An aspartate at the tip of a helix marks this site on a glutaredoxin domain-containing protein from Chloroflexota. Around it lie other acidic side chains and a small hydrophobic patch. The binder is a nanobody, numbered sequentially along its chain rather than by an antibody scheme. Every structure and binding change described here is a computational prediction, not an observation.

Target: MKVREKLVLYTHPNCDYSPMKKNELDNDGIDYDEIDLSLLPQYWVEIEKICKGGRITPILINLDGSPEIGYQGIGSDFS

Starting nanobody: DVQLVESGGGLVQAGGSLRVSCAASGRTSSIFSMGWFRQAPGKEREFVAAIIWENDRTYYADSVKGRFTISRDSAKNTVYLQMNSLKPEDTAVYYCAASTTASARRRTEESGYSYWGQGTQVTVSS

This is the structural model for those sequences.
């Protein structure tokens, strides 16, 4: 399992759940790198791997590399 | 893997204090948070306290707020639980746990923790 030095959060400006996930992390003071998929669409390839072909945001990548899909299990589909 | 070893348990009179420690070793860079749980005889294991590794933010069960303090020494990969104003109801085996996930929902649940110590007994006599 690949260990990361920092949490990574994939977001999209047209996703209502992305700011909810950001608020959850911000409320706990958690530091993370944000990747806005509207600005960096090359990262959709990574999202499709995680979502088994789908395009769902938000996605948080934990320090152990494991993904957490959605905000409380709910996300926006951009397929 | 991460290995966790608790120490510092013992017998203490009600109203007294005790500090338990948990030393983490192995792949500690994957740790997001550490916590303490406890299990009294015949009861389910319950959440006591947690600390987020990167910013030292702390969380407590209502039953221990104001009496217990979780802290850590990042140089030693060690988490402490300072237990003050102890009550007979605090008697339990205290388990150290480590989580690799940032999920706030699972912070107070056993399922949010991937690594566990063997436990240290704390007994509070009246």

That aspartate is the target's D28. In the starting model, the binder's Y59 hydrogen-bonds to it, R107 forms a salt bridge with it, and R57 lies against it. CDR1 meets the target's hydrophobic L7 and I30, while CDR3 reaches its E24, N62 and D64. Each round mutates the current lead, initially the starting nanobody, and is compared with it.

Round 1. What effect does F32->Y + T100->Y have on binding?

Result: Predicted binding suffers, and the pair is dropped. In the lead, F32 of CDR1 rests on the target's L7 and I30, and T100 of CDR3 packs against and hydrogen-bonds to the target's D64. The variant cannot be placed with confidence, so its contacts are unknown. Either a hydroxyl on the hydrophobic patch or a bulky ring beside the aspartate could be responsible.

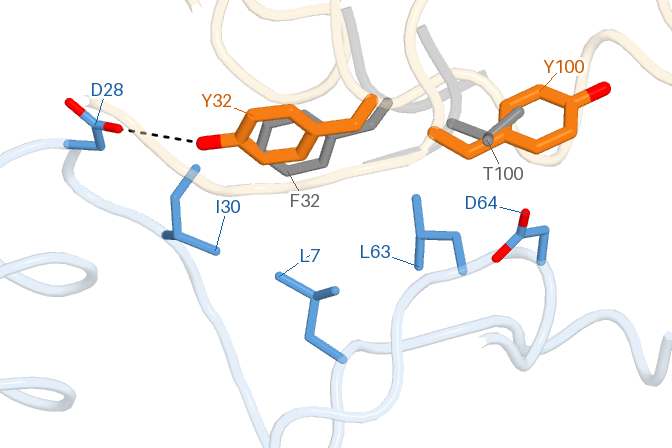
F32->Y + T100->Y near the target's L7, I30 and D64, with old side chains gray, new ones orange and target residues blue. In every panel, a dashed line is a polar contact in that particular model; the text follows the consensus of the predictions, so the two can differ.

Round 2. True or false: would S29->T + N55->S outperform the current lead?

Result: False, it is predicted to underperform. S29 in CDR1 only grazes the target's V3 and L63, whereas N55 in CDR2 hydrogen-bonds to the backbone of the target's D28 and G29. No reliable pose emerges. Serine may be too short to reach that backbone, though the two mutations cannot be separated.

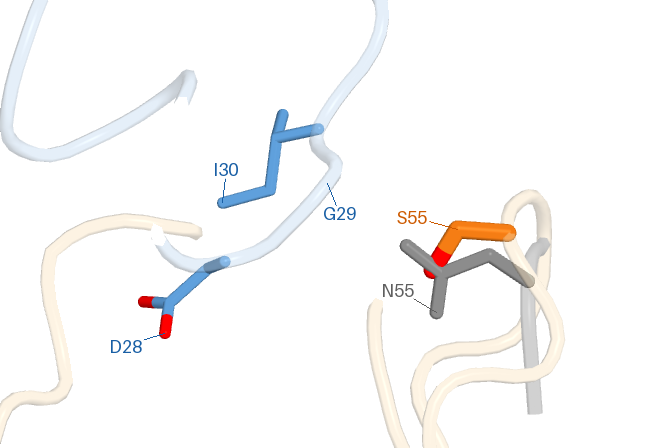
N55->S beside the target's D28, G29 and I30.

Round 3. What binding outcome is expected from Y59->H?

Result: Likely comparable to the lead, which stays. The CDR2 tyrosine hydrogen-bonds to the target's D28, while the shorter histidine hardly reaches it. That bond appears dispensable, perhaps because the aspartate has other partners.

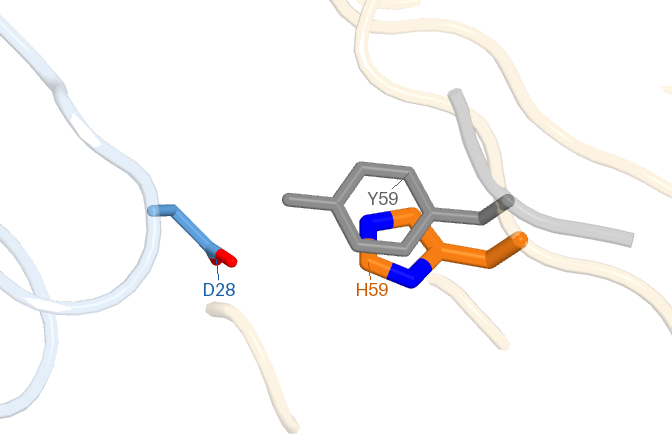
Y59->H next to the target's D28.

Round 4. Tighter or looser binding after S30->G + R57->K?

Result: Neither, really, in the model, so the lead is unchanged. In CDR1, glycine brushes the target's V3, L63 and D64 just as serine does. In CDR2, lysine reproduces arginine's hydrogen bond to the target's N27 backbone and its packing on D28. Either long, positive side chain seems to suit this acidic helix end.

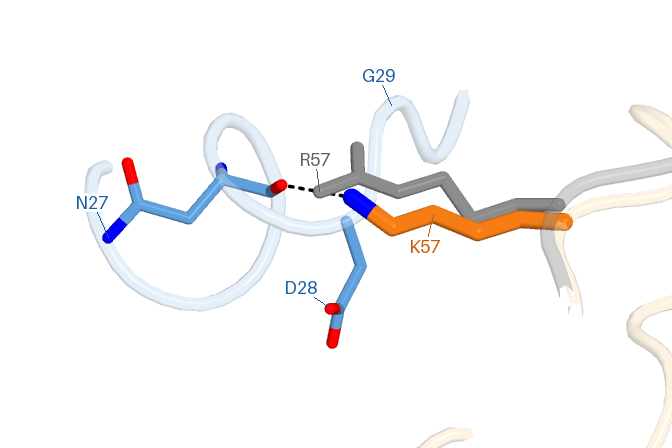
R57->K alongside the target's N27, D28 and G29.

Round 5. How does F32->Y alone affect recognition of the target?

Result: Predicted recognition suffers. Phenylalanine lies against the target's L7 and I30, and with tyrosine the model finds no dependable arrangement. The only difference is a hydroxyl, which probably lacks room or a polar partner there. This mutation could account for round 1 by itself, leaving the effect of T100->Y unknown.

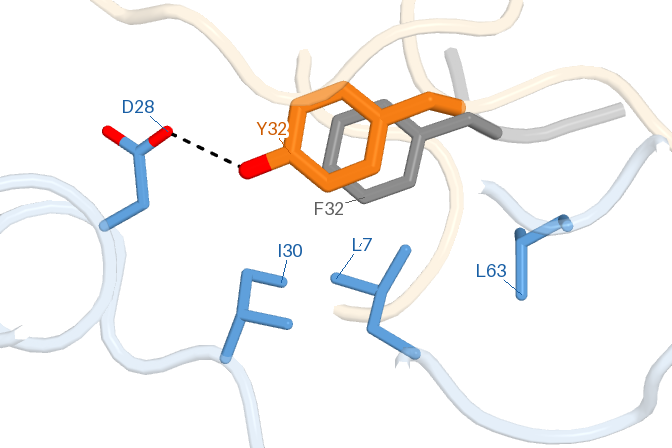
F32->Y among the target's L7, D28, I30 and L63.

Round 6. Is A102->G expected to enhance or reduce affinity?

Result: It is expected to reduce it. A102 in CDR3 hydrogen-bonds through its backbone to N62, on a target strand. Glycine could make the same bond, yet its pose is uncertain. Losing the methyl group may loosen the loop or leave a gap beside nearby hydrophobic residues.

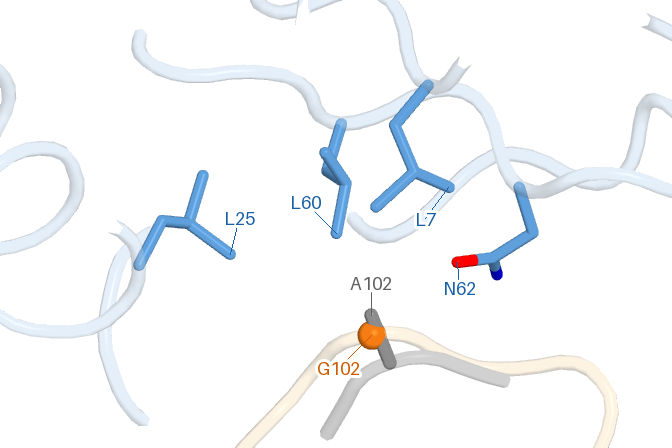
A102->G near the target's L7, L25, L60 and N62.

Round 7. How would you characterise the effect of S103->R + R105->M?

Result: Unfavourable: computed binding weakens. In the lead, these CDR3 residues make only slight contact, S103 with the target's E68 and R105 with its Q72. The variant has no trustworthy pose. Arginine might crowd position 103, and methionine removes a charge at 105, but the contacts do not identify a cause.

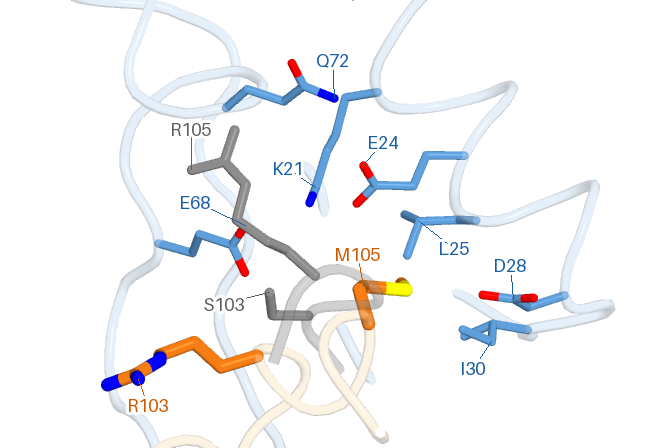
S103->R + R105->M laid onto the earlier design's pose, near the target's K21, E24, E68 and Q72.

Round 8. True or false: would R27->Y beat the current lead?

Result: False, the two are predicted to tie. R27 in CDR1 just skims the target's M1, and tyrosine makes no lasting contact. The position seems too peripheral for its charge to matter, and the lead stays.

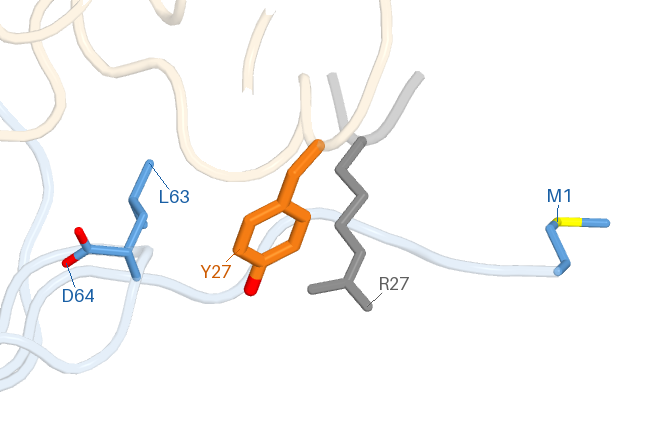
R27->Y with the target's M1, L63 and D64.

Round 9. Where is E54->Y + T101->D expected to stand against the lead?

Result: Binding is likely impaired. E54 in CDR2 hydrogen-bonds to the target's D31 backbone, and T101 in CDR3 sits against the target's N62. The model cannot settle on a pose for the variant. Aspartate adds negative charge near the target's E68, and tyrosine may fit poorly along the target's loop, so either could contribute.

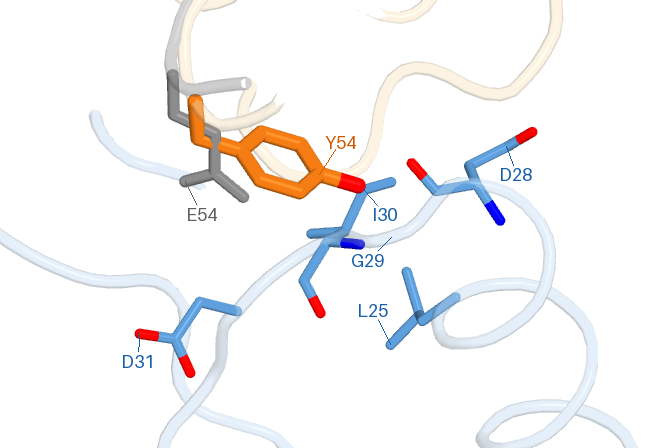
E54->Y laid onto the earlier design's pose, beside the target's G29, I30 and D31.

Round 10. Does R27->H make binding tighter or looser?

Result: Neither, by prediction, and it is not kept. Like arginine, histidine only brushes the target's M1. Together with the tyrosine variant, this suggests a tolerant edge position.

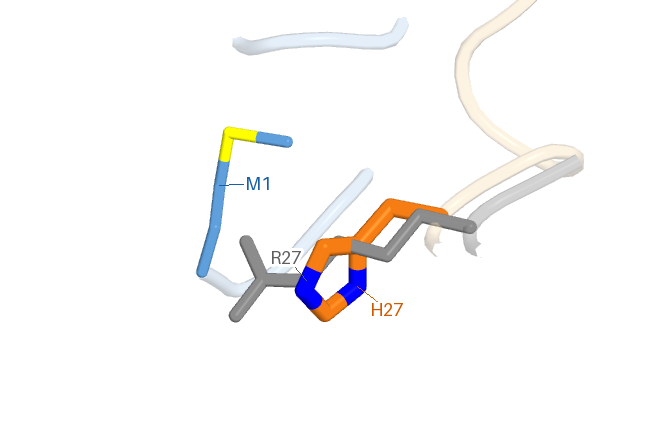
R27->H near the target's M1.

Round 11. What does I52->W do to recognition?

Result: Modelled recognition declines. I52 in CDR2 lightly touches the target's D28 and I30, and the tryptophan variant cannot be positioned reliably. Light contact need not mean spare room: the large ring plausibly pushes the surfaces apart.

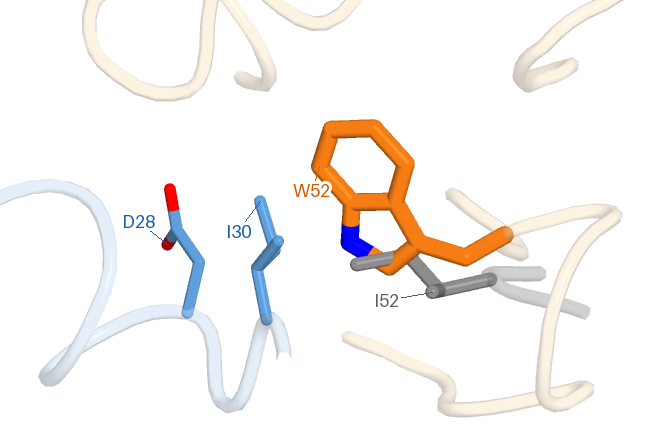
I52->W facing the target's D28 and I30.

Round 12. Should E54->Q raise or lower affinity?

Result: It is expected to raise it, and this variant becomes the current lead. Glutamine keeps the hydrogen bond to the target's D31 backbone and adds packing against I30 and D31. Elsewhere, the binder's S103 gains a backbone hydrogen bond to the target's E68. Removing a negative charge beside an aspartate, while preserving side-chain length, probably allows a closer fit.

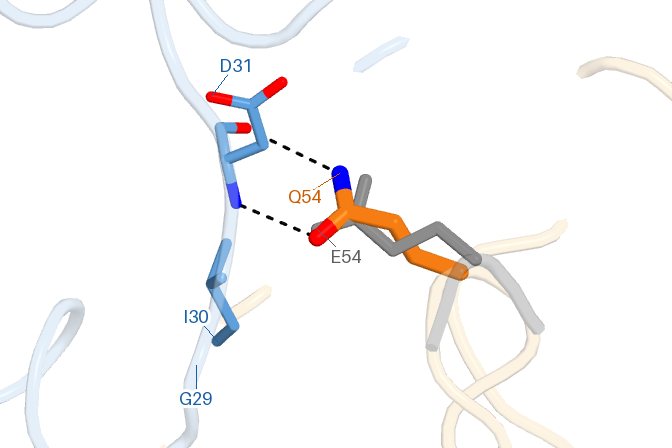
E54->Q against the target's G29, I30 and D31.

Round 13. What is the effect of T101->R on binding?

Result: Neutral: predicted binding is about the same, so threonine stays. Its packing on the target's N62 gives way to a salt bridge between arginine and the target's E68. The charges are complementary, but the new interaction may only compensate for the one surrendered.

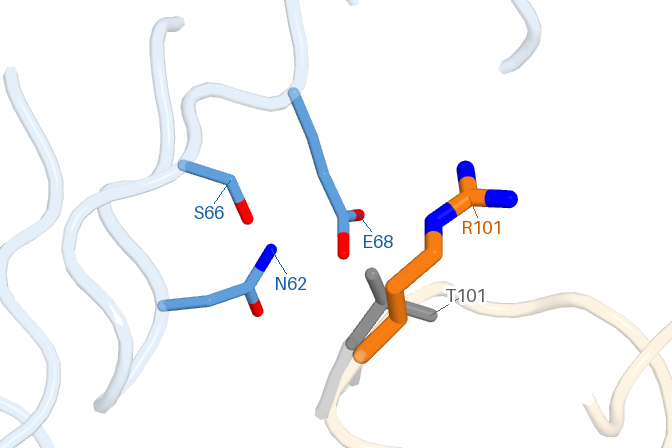
T101->R near the target's N62, S66 and E68.

Round 14. True or false: would A104->R + R106->Y outperform the lead?

Result: True, it is predicted to, and both CDR3 mutations are carried forward. Like alanine, R104 packs on the target's E24, and it adds a hydrogen bond to E24 through its own backbone. R106 has no persistent contact, while Y106 just reaches the target's E68.

Neighbouring contacts shift too. The binder's T101 trades packing on the target's N62 for a hydrogen bond to E68, and its A102 settles against the target's L7. Its S103 exchanges the backbone bond to E68 for a bond to the target's K21, and its S30 loses packing on the target's V3. The gain may come from this reseating of the loop, and neither mutation can be credited alone.

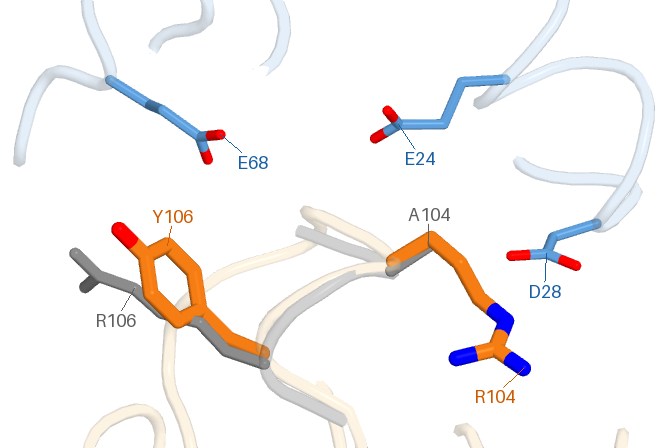
A104->R + R106->Y with the target's E24, D28 and E68.

Round 15. What outcome is expected from R105->I?

Result: Binding is likely comparable, and the lead stands. R105 now lies against the target's Q72 and hydrogen-bonds to its backbone, whereas isoleucine holds no steady contact. The binder's T101 also goes from bonding with the target's E68 to packing on it. The Q72 contact apparently contributes little.

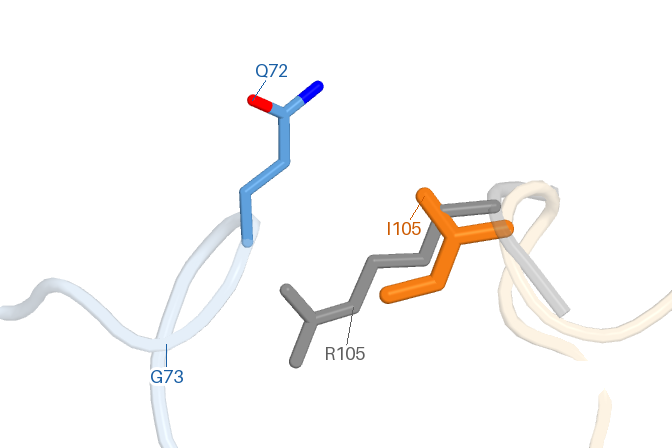
R105->I near the target's Q72 and G73.

Round 16. Tighter or looser after T101->R in the current lead?

Result: Much tighter, the model predicts, and this becomes the new lead. Threonine's hydrogen bond to the target's E68 disappears, and arginine only grazes N62 and E68. Meanwhile, the binder's Y106 packs onto E68, its R104 gains a hydrogen bond to the target's E24 backbone, and its Y59 loses the bond to the target's D28.

Arginine's own contacts do not explain so large a gain. Since the same mutation is neutral in round 13, its value seems to depend on the changes at 104 and 106, perhaps through loop shape or overall charge.

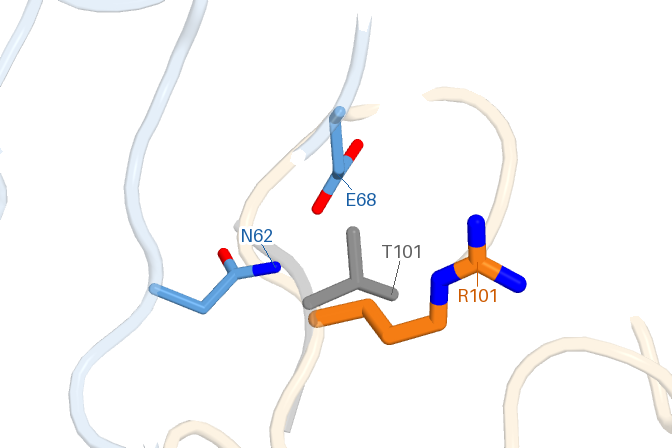
T101->R beside the target's N62 and E68.

Round 17. How does I31->S change recognition?

Result: Predicted recognition looks essentially the same, so isoleucine stays. Either residue at this CDR1 position makes only glancing contact with the target's L63. The binder's S30 regains packing on the target's V3 and its Y59 bonds to the target's D28 again, without evident benefit.

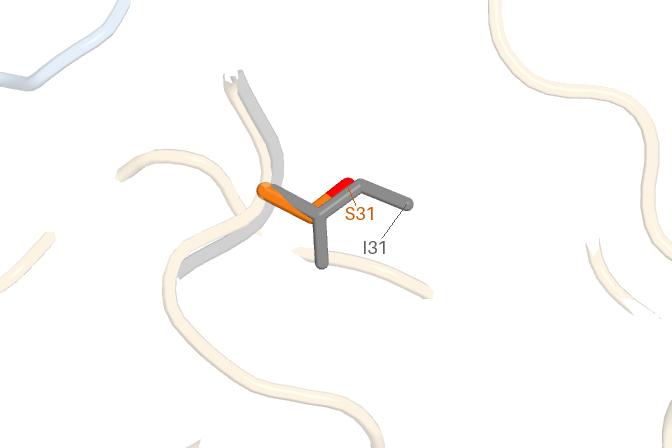
I31->S, with no target residue close enough to be drawn.

Round 18. Is R104->G expected to enhance or reduce affinity?

Result: It is expected to reduce it sharply. In the lead, R104 packs on the target's E24, hydrogen-bonds with it and forms a salt bridge with D28. Glycine keeps only the bond from its own backbone to E24, and the binder's Y106 stops packing on the target's E68. Hydrogen bonds gained by the binder's Y59, S103 and R105, to the target's D28, E24 and Q72 backbone respectively, do not compensate. Lost charge, lost packing or added flexibility could each matter.

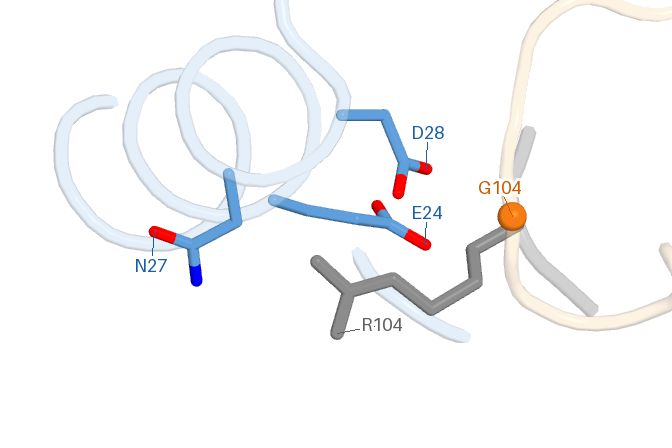
R104->G by the target's E24, N27 and D28.

Round 19. And what effect does R104->A have?

Result: Neutral: computed binding is largely unaltered, and arginine is retained. Alanine gives up the salt bridge to the target's D28 and the bond to the E24 backbone, but keeps its own backbone bond and its packing on E24. The binder's Y59 again bonds to D28.

The glycine penalty therefore probably reflects lost packing or loop stiffness more than lost charge. This also hints that R106->Y matters in round 14, although it is never tested alone.

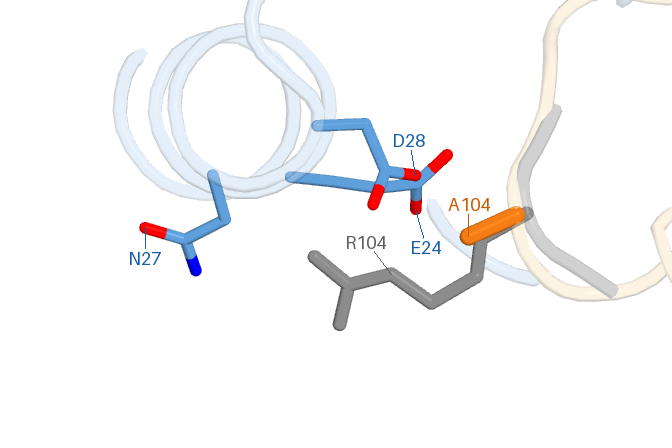
R104->A by the target's E24, N27 and D28.

The best design overall is the lead from round 16, carrying E54->Q + T101->R + A104->R + R106->Y. Its modelled interface is confident, and it is predicted to bind far better than the starting nanobody.

Final nanobody: DVQLVESGGGLVQAGGSLRVSCAASGRTSSIFSMGWFRQAPGKEREFVAAIIWQNDRTYYADSVKGRFTISRDSAKNTVYLQMNSLKPEDTAVYYCAASTRASRRYRTEESGYSYWGQGTQVTVSS

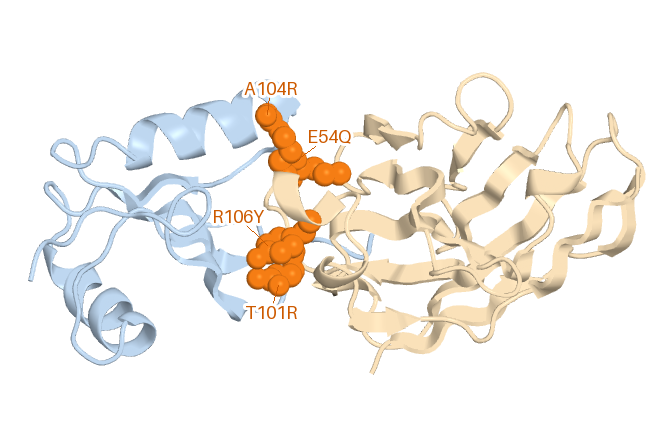
The whole final complex, with the target pale blue, the binder pale orange and side chains that differ from the start as orange spheres.

What does this target want from a binder? At its L7 and I30 patch, the predictions favor small or well-fitted hydrophobic side chains: phenylalanine at binder position 32, alanine at 102, and isoleucine rather than tryptophan at 52. Along the target's backbone from D28 to D31, they favor neutral amides, with glutamine at 54 and, less certainly, asparagine at 55.

In CDR3, they favor R101 in the company of Y106, which lies against the target's E68. Position 104 needs a side chain to rest on the target's E24, and alanine serves about as well as arginine. The binder's T100, S103 and R107 supply polar contacts to the target's D64, K21 and E68, and D28 respectively, though their individual worth is untested. Binder positions 27, 30, 31, 57, 59 and 105 tolerate at least one alternative.

The predictions argue against a hydroxyl on the ring at 32, a bulky ring at 52, a negative charge at 54, and glycine at 102 or 104. Even on this acidic surface, an added salt bridge does not guarantee better predicted binding, and close packing with a well-supported CDR3 appears to count for more.